# Fitting a helical minibinder to a DUF4325 domain

The chemical problem at this site was how to cover exposed hydrophobic side chains while accommodating the charged groups and backbone hydrogen-bonding partners around them. The target was a DUF4325 domain-containing protein from Nitrosomonadales, and the binder was an 89-residue helical miniprotein. All structures were predicted, and the changes in binding were computed from them, not measured.

Target sequence: MFTYQIKIADSDLASRQAAALLCAQIERRVLAGEKVAIDLSAVFSISESYADELFGVLALRYGLEWLTDHVALHNLKPFVFRAIADAIRQRLSSRSPSTPDIALLAARKALKQRQSRNI

Starting binder: SPIQQAIILVLAILALFAQAKNPPEGMNELADAGIDMLSEYLDSLPEIKVLVEYVLKEKPLGPKMRKAGEWFVEYLDEKIAEEEAEEGQ

Computed backbone of the complex, before any changes:
């Protein structure tokens, strides 16, 4: 399995067109049986539109397991993390209807029981 | 559920970064960003930990997200212990 290396030369990722070209490049490499590693060391800013057109689109089309199986991000900084998260969340939340969070209720109940035991 | 999706998303992005084996330099800062994002939904580190554990137990995660999640639980344990020590008791 070959991993194709991409080093992002631009410090400010703002062009939706550039994001779409990179998205298509990732798709072509994965279709050819490769993985992709993206080096973000030079990146100091990323726009919502860039994050959406690259990571939002890939997550919507292929899902998060596909992303983790085929894409690696080197030198990921917290602000890029947040931009990726926001873009993917916006794309995926439009497809997920609101439901009661049974897991949250269970977590709060379990936490309350632990706190009582400690007193 | 929006909260479970947010947890899975945090784990996925941590997994994208952790591809280089061993926690890479900067993993803690990304985990803190994940905690900040989850704090929009959840009130405390113990609550975040319990729900991350629920996701790890109940959701069909691939090996990379699962490994990231196991690391994140350990990180949360460290942060919880730090909070308890700072509470001075």
């Amino acid at each position: 399995m070959f991993t194709y290396q991409i080093k992002i030369a631009d410090s400010d990722l703002a062009s939706r067109q550039a994001a779409a070209l990179l998205c298509a490049q990732i798709e072509r490499r994965v279709l050819a049986g490769e993985k992709v590693a993206i080096d973000l060391s030079a990146v100091f800013s990323i726009s919502e539109s860039y994050a959406d057109e690259l990571f939002g689109v890939l997550a919507l089309r292929y899902g998060l397991e596909w992303l983790t199986d085929h894409v690696a991000l080197h030198n990921l900084k917290p602000f890029v993390f947040r931009a990726i998260a926001d873009a993917i969340r916006q794309r995926l939340s439009s497809r997920s209807p609101s439901t009661p969070d049974i897991a949250l209720l269970a977590a709060r109940k379990a936490l309350k029981q632990r706190q009582s035991r400690n007193i | 559920s929006p909260i479970q999706q947010a947890i899975i998303l945090v784990l996925a992005i941590l997994a994208l970064f952790a591809q280089a084996k061993n926690p890479p330099e900067g993993m803690n800062e990304l985990a803190d960003a994940g905690i900040d994002m989850l704090s929009e939904y959840l009130d405390s580190l113990p609550e975040i930990k319990v729900l991350v554990e629920y996701v790890l137990k109940e959701k069909p995660l691939g090996p990379k997200m699962r490994k990231a999640g196991e690391w994140f639980v350990e990180y949360l344990d460290e942060k919880i212990a730090e909070e308890e020590a700072e509470e001075g008791q």

Initially, binder helix 1 lay across target Leu64, Leu73, Phe81, Ala85 and Ile88. Helix 2 met target Phe81, Arg82 and Arg89, helix 3 reached target Leu104 and Leu111, and helix 4 sat by target Glu65. Each step mutated the incumbent, the best binder so far, and only improvements were carried forward.

## Step 1: Val10Tyr

Val10, in binder helix 1, only grazed target Phe81. Val10Tyr yielded a much looser predicted binder. The tyrosine rested against Phe81, but binder Leu14 lost that ring and helix 2 lost target Lys77 and Pro78, suggesting that the added bulk displaced useful packing.

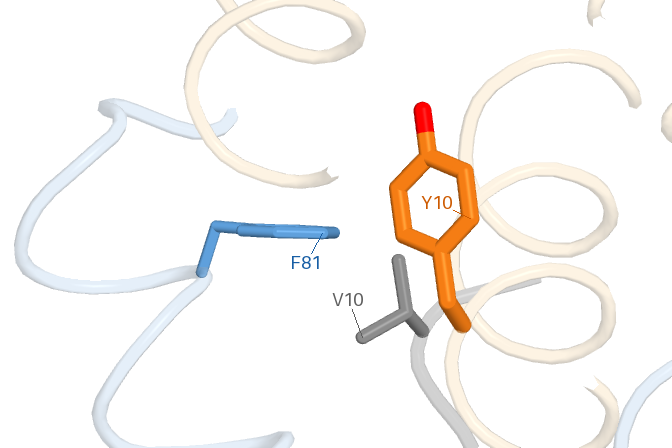
Val10Tyr beside target Phe81, with the old side chain gray, the new one orange and the target blue. These views use one predicted model apiece and draw its polar contacts as dashes; the text follows the consensus of the predictions, so the two can differ.

## Step 2: Gln5Glu and Leu42Ile

Gln5 in helix 1 brushed target Ser96, while loop residue Leu42 brushed target Leu104. Predicted affinity after Gln5Glu and Leu42Ile stood above the incumbent's, so both were kept. Ile42 packed against target Arg108, replacing binder Glu47 there, whereas Glu5 had no steady partner. Either the packing or added negative charge near an arginine-rich surface might have helped.

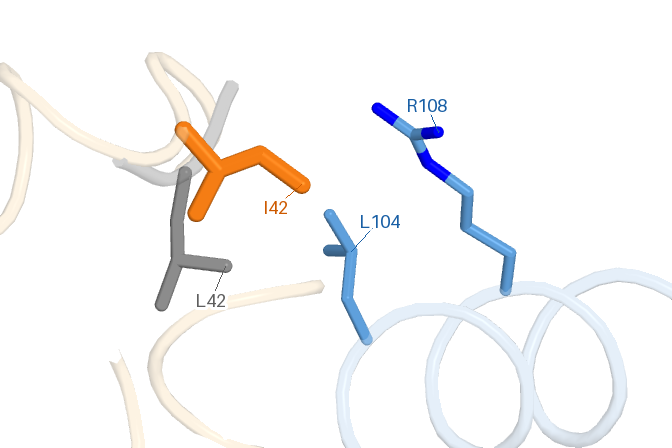
Leu42Ile with target Leu104 and Arg108.

## Step 3: Phe17Leu and Met37Ala

Phe17 in helix 1 lay against target Asn75 and Leu76, and Met37 in helix 2 spanned target Arg82, Ala85 and Arg89. The Phe17Leu/Met37Ala variant's affinity was estimated to be far lower than the incumbent's. Leu17 retained only Leu76, and Ala37 made no lasting contact. Both truncations probably reduced buried surface, although their costs could not be separated.

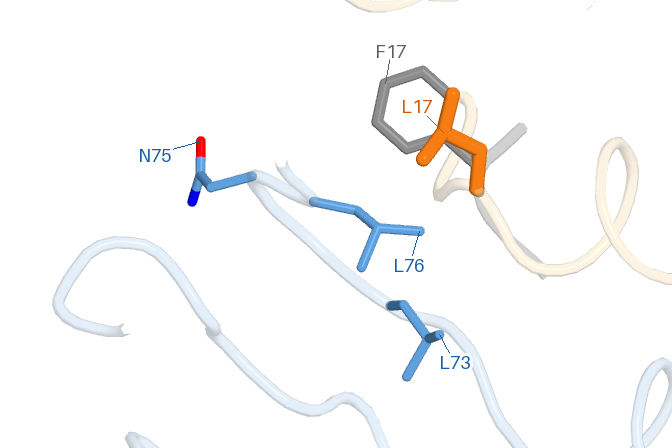
Phe17Leu with target Leu73, Asn75 and Leu76.

## Step 4: Leu9Ile and Glu47Phe

Leu9 in helix 1 touched target Leu64, Ala85, Ile88 and Arg89, while Glu47 in helix 3 touched target Leu111. Leu9Ile with Glu47Phe yielded a binder predicted to be about equivalent, so the incumbent stayed. Ile9 lost Leu64, and Phe47 added target Arg108. These changes may have cancelled, or neither mattered much.

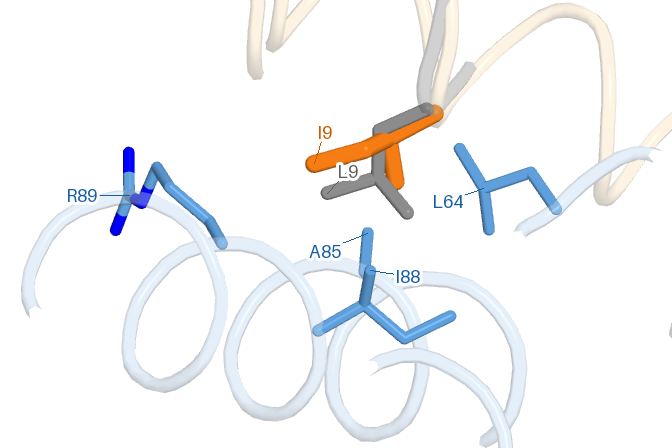
Leu9Ile with target Leu64, Ala85, Ile88 and Arg89.

## Step 5: Ile13Glu

Ile13 in helix 1 nestled among target Phe81, Ile84 and Ala85. Modelled affinity after Ile13Glu stood far below the incumbent's. Glutamate kept those neighbours and hydrogen-bonded to the Ala85 backbone. That bond probably could not repay the cost of stripping water from a carboxylate in such nonpolar surroundings.

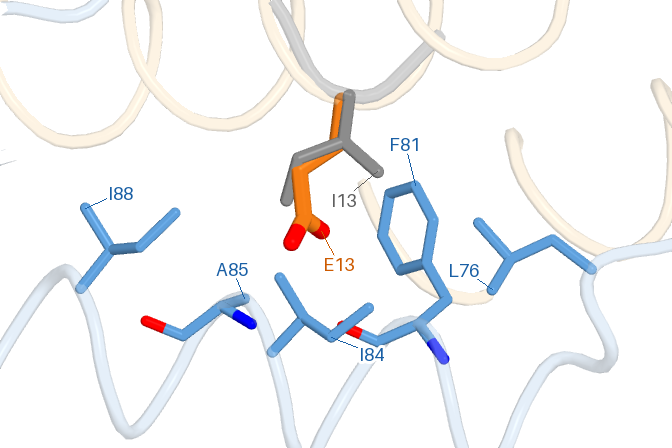
Ile13Glu with target Leu76, Phe81, Ile84, Ala85 and Ile88.

## Step 6: Glu29Trp

Glu29 in helix 2 scarcely reached target Pro78. The Glu29Trp variant's estimated affinity was much lower than the incumbent's. Tryptophan only skimmed target Pro78 and Arg82, while binder Leu9, Leu14 and Leu30 each lost some packing. The local contacts did not explain so large a drop, so the damage may have been indirect.

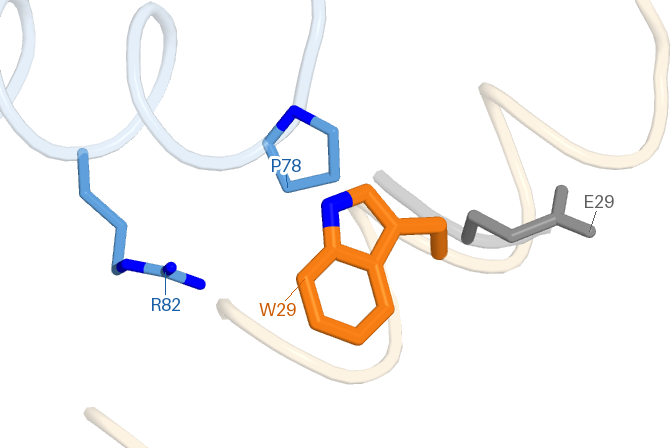
Glu29Trp with target Pro78 and Arg82.

## Step 7: Phe17Ile

Phe17Ile replaced the binder ring lying against target Asn75 and Leu76. It yielded a looser predicted binder. Isoleucine kept Leu76 and reached target Phe81, but lost Asn75, as leucine had. A flat aromatic ring apparently covered this target loop better than a branched aliphatic chain.

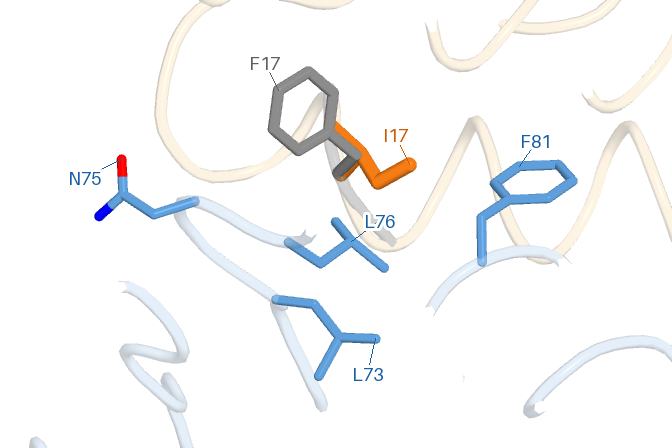
Phe17Ile with target Leu73, Asn75, Leu76 and Phe81.

## Step 8: Ala12Leu

Ala12 in helix 1 rested on target Leu64. Computed affinity after Ala12Leu stood below the incumbent's. Leucine added target Leu67, but binder Ala15 lost target Thr68 and binder Leu16 lost target Val71. The larger side chain may have acted as a wedge under the helix.

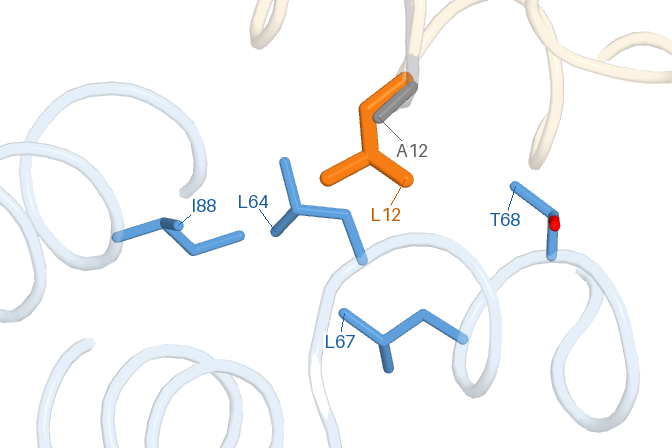
Ala12Leu with target Leu64, Leu67, Thr68 and Ile88.

## Step 9: Ala12Thr and Gly34Met

Ala12Thr altered the same contact with target Leu64, while Gly34Met replaced a helix 2 glycine that grazed target Phe81. This variant's affinity was estimated to be far lower than the incumbent's. Thr12 added target Thr68, Met34 found no steady partner, and binder Ile13 lost Phe81. Crowding at either formerly small position was a plausible cause.

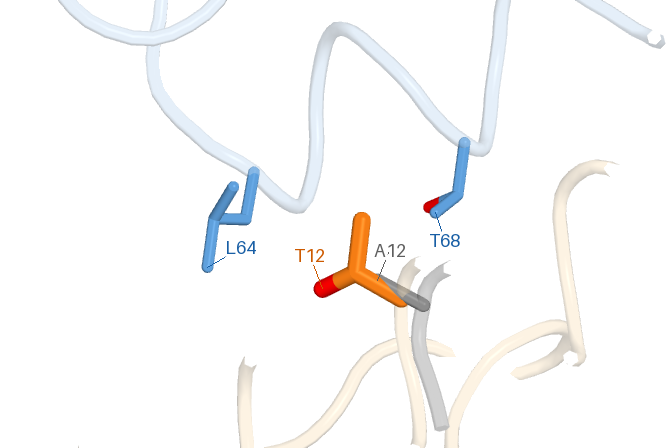
Ala12Thr with target Leu64 and Thr68.

## Step 10: Pro2Ala and Met65Phe

Pro2, at the start of helix 1, hardly met target Asp101, while Met65 in helix 4 contacted target Leu64 and Glu65. Pro2Ala with Met65Phe yielded a much looser predicted binder. Ala2 had no steady contact, whereas Phe65 kept methionine's partners and added target Thr68. Those contacts left the loss unexplained, though a rigid ring or an altered helix start could have disturbed the fit.

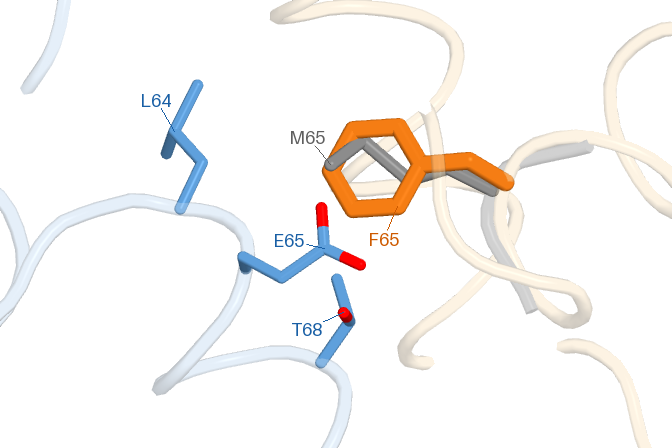
Met65Phe with target Leu64, Glu65 and Thr68.

## Step 11: Gln19Met

Gln19, at the end of helix 1, leaned on target Ala72. Predicted affinity after Gln19Met stood above the incumbent's, and the mutation was kept. Methionine settled against target Leu67, Thr68, Val71 and Leu73, making a backbone-to-backbone hydrogen bond with Leu73. Its flexible, nonpolar chain probably suited this patch better than an amide.

The whole pose also shifted. Binder Glu5 now formed a salt bridge with target Arg89 and a hydrogen bond with target Ser93, and binder Ile8 reached Arg89. Binder Leu9 left target Leu64, Ala85 and Ile88. Later mutations therefore met a different set of neighbours.

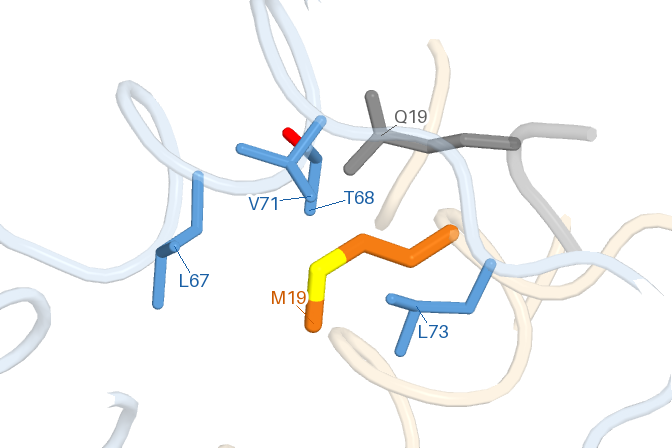
Gln19Met with target Leu67, Thr68, Val71 and Leu73, the old binder overlaid on the new pose.

## Step 12: Leu16Ala

Leu16 in helix 1 now covered target Phe81, Ile84 and Ala85. The Leu16Ala variant's estimated affinity was lower than the new incumbent's. The pose moved again: Ala16 packed against target Leu73 and hydrogen-bonded to its backbone, as Leu16 originally had, while binder Glu5 lost target Arg89 and Ser93. Leucine's bulk probably helped hold the newer arrangement in place.

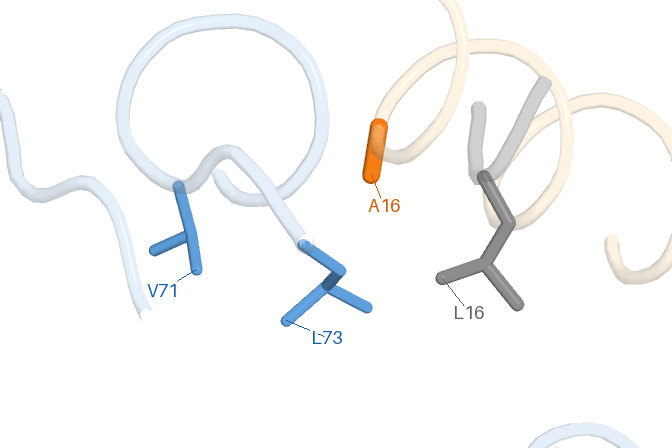
Leu16Ala with target Val71 and Leu73, the old binder overlaid on the new pose.

## Step 13: Leu30Asp

Leu30 in helix 2 contacted target Leu76, Pro78 and Phe81. Leu30Asp yielded a binder predicted to be roughly equivalent to the incumbent and was not kept. Aspartate retained only Phe81, but binder Ala20 picked up Leu76, and binder Glu29 and Ala33 picked up Pro78. These neighbours seemingly compensated for the lost packing.

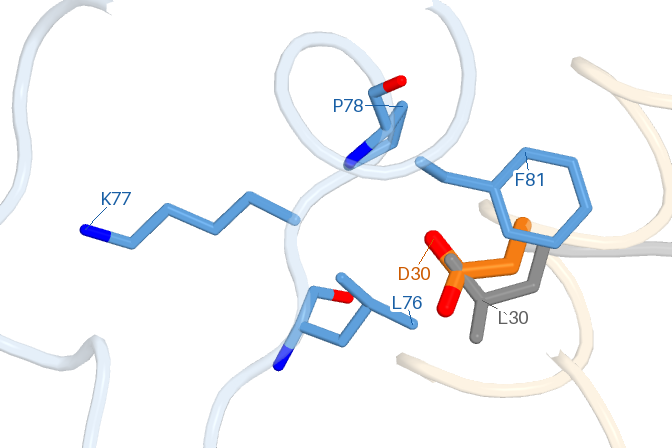
Leu30Asp with target Leu76, Lys77, Pro78 and Phe81.

## Step 14: Gly34Leu and Met65Asn

Binder Gly34 still grazed target Phe81, and binder Met65 lay against target Leu64, Glu65 and Thr68. Modelled affinity after Gly34Leu and Met65Asn stood below the incumbent's. Leu34 packed against Phe81, while Asn65 hydrogen-bonded to Glu65 and Thr68 but lost Leu64. Either bulk at position 34 or trading nonpolar packing for polar bonds could have been responsible.

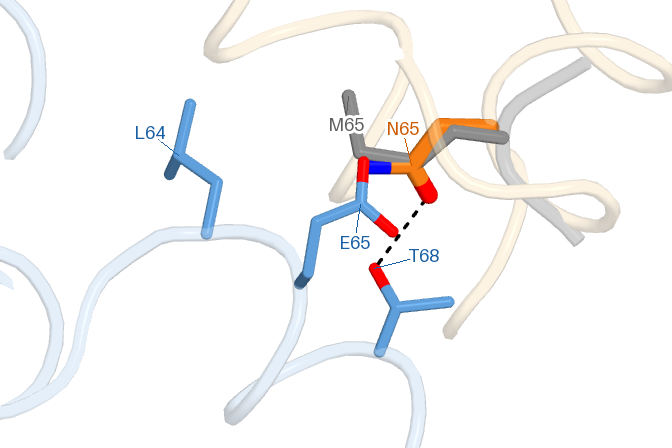
Met65Asn with target Leu64, Glu65 and Thr68.

## Step 15: Ile13Trp and Asp36Gln

Binder Ile13 now touched only target Phe81, and Asp36 in helix 2 formed a salt bridge with target Arg82. The Ile13Trp/Asp36Gln variant's affinity was estimated to be far lower than the incumbent's. Trp13 met target Ala85 and hydrogen-bonded to its backbone, Gln36 had no steady partner, and a pose shift cost binder Glu5 its polar contacts. The oversized ring, the lost charge pair, or both were likely causes.

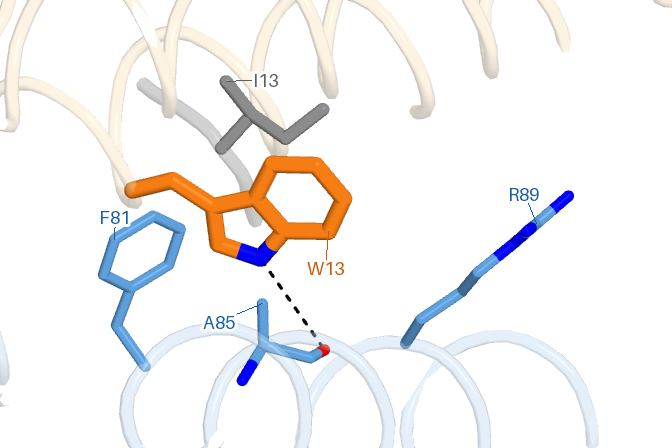
Ile13Trp with target Phe81, Ala85 and Arg89.

## Step 16: Ile8Asp and Ile13Gln

In helix 1, Ile8 contacted target Arg89, Leu92 and Ser93, and Ile13 contacted target Phe81. Ile8Asp with Ile13Gln yielded about the same predicted binding, so the incumbent stayed. Asp8 kept Arg89 and Leu92 and hydrogen-bonded to Ser93, while Gln13 kept Phe81. Glutamine may have been tolerated because it was uncharged and position 13 seemed less enclosed than before, though Asp8 could have masked a cost.

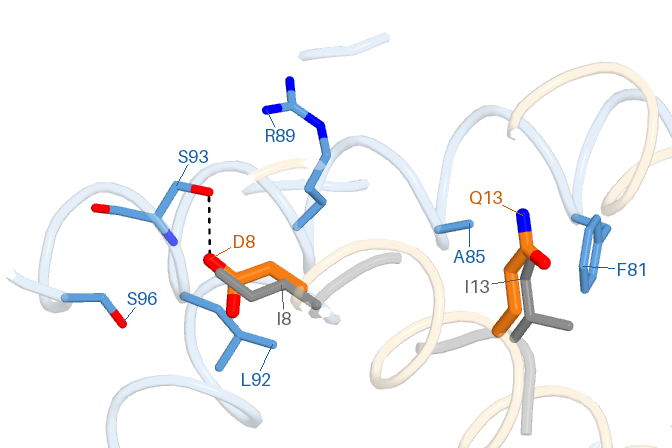
Ile8Asp and Ile13Gln with target Phe81, Ala85, Arg89, Leu92, Ser93 and Ser96.

## Step 17: Gln4Tyr

Gln4, early in helix 1, had no consistent contact with the target. Computed affinity after Gln4Tyr stood below the incumbent's. Tyrosine made no steady contact either, yet the pose shifted and binder Glu5 and Ile8 lost target Arg89. Direct contacts did not explain that movement.

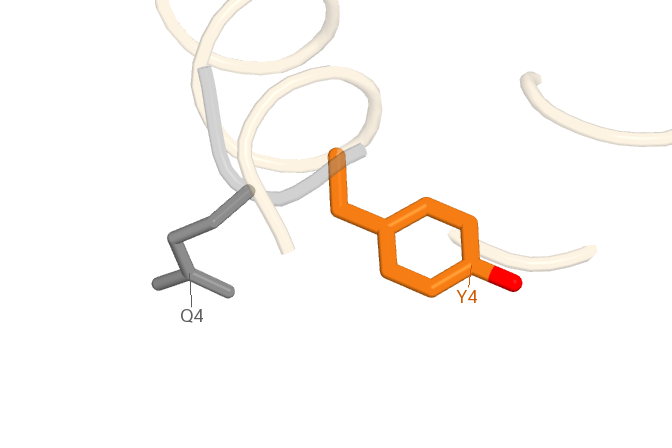
Gln4Tyr with the old binder overlaid on the new pose and no target residue close enough to draw.

## The resulting design: Gln5Glu, Gln19Met and Leu42Ile

The best design was the one from step 11, which was predicted to bind far better than the starting binder and had a confidently modelled interface.

Final binder: SPIQEAIILVLAILALFAMAKNPPEGMNELADAGIDMLSEYIDSLPEIKVLVEYVLKEKPLGPKMRKAGEWFVEYLDEKIAEEEAEEGQ

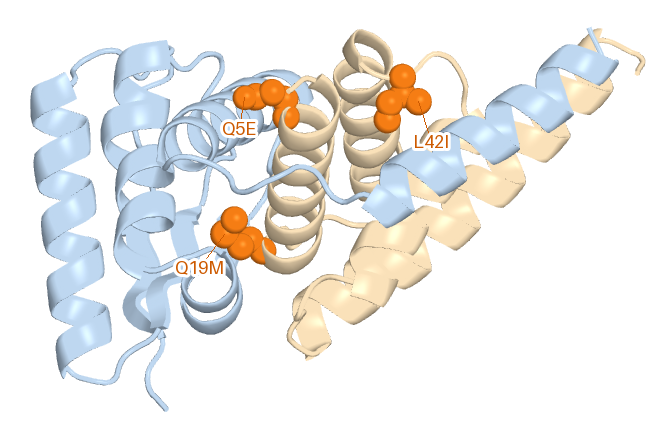
The final complex, with the target pale blue, the binder pale orange and the Gln5Glu, Gln19Met and Leu42Ile side chains as orange spheres.

## What this target wanted from a binder

The predictions favored a nonpolar core along binder helix 1: flexible Met19 against target Leu67, Val71 and Leu73, and Leu16 over target Phe81, Ile84 and Ala85. An aromatic residue at binder position 17 and a small one at 12 were also preferred, although both were varied only in the earlier pose. Binder Met37 and Met65 flanked this core, but neither was mutated alone.

Around the core, the favored design paired binder Glu5 and Asp36 with target Arg89 and Arg82, and laid helix 3 against target Leu104 and Leu111. Its pose tolerated polar residues at binder position 30, and at 8 and 13 together.

The predictions argued against burying a charge beside target Phe81, truncating binder Leu16, or adding large rings at binder positions 4, 10 and 29. Variants enlarging binder Gly34 also fared poorly, though always alongside another mutation. New contacts often came at the expense of existing ones, so a mutation's worth appeared to depend on how the whole interface settled around it.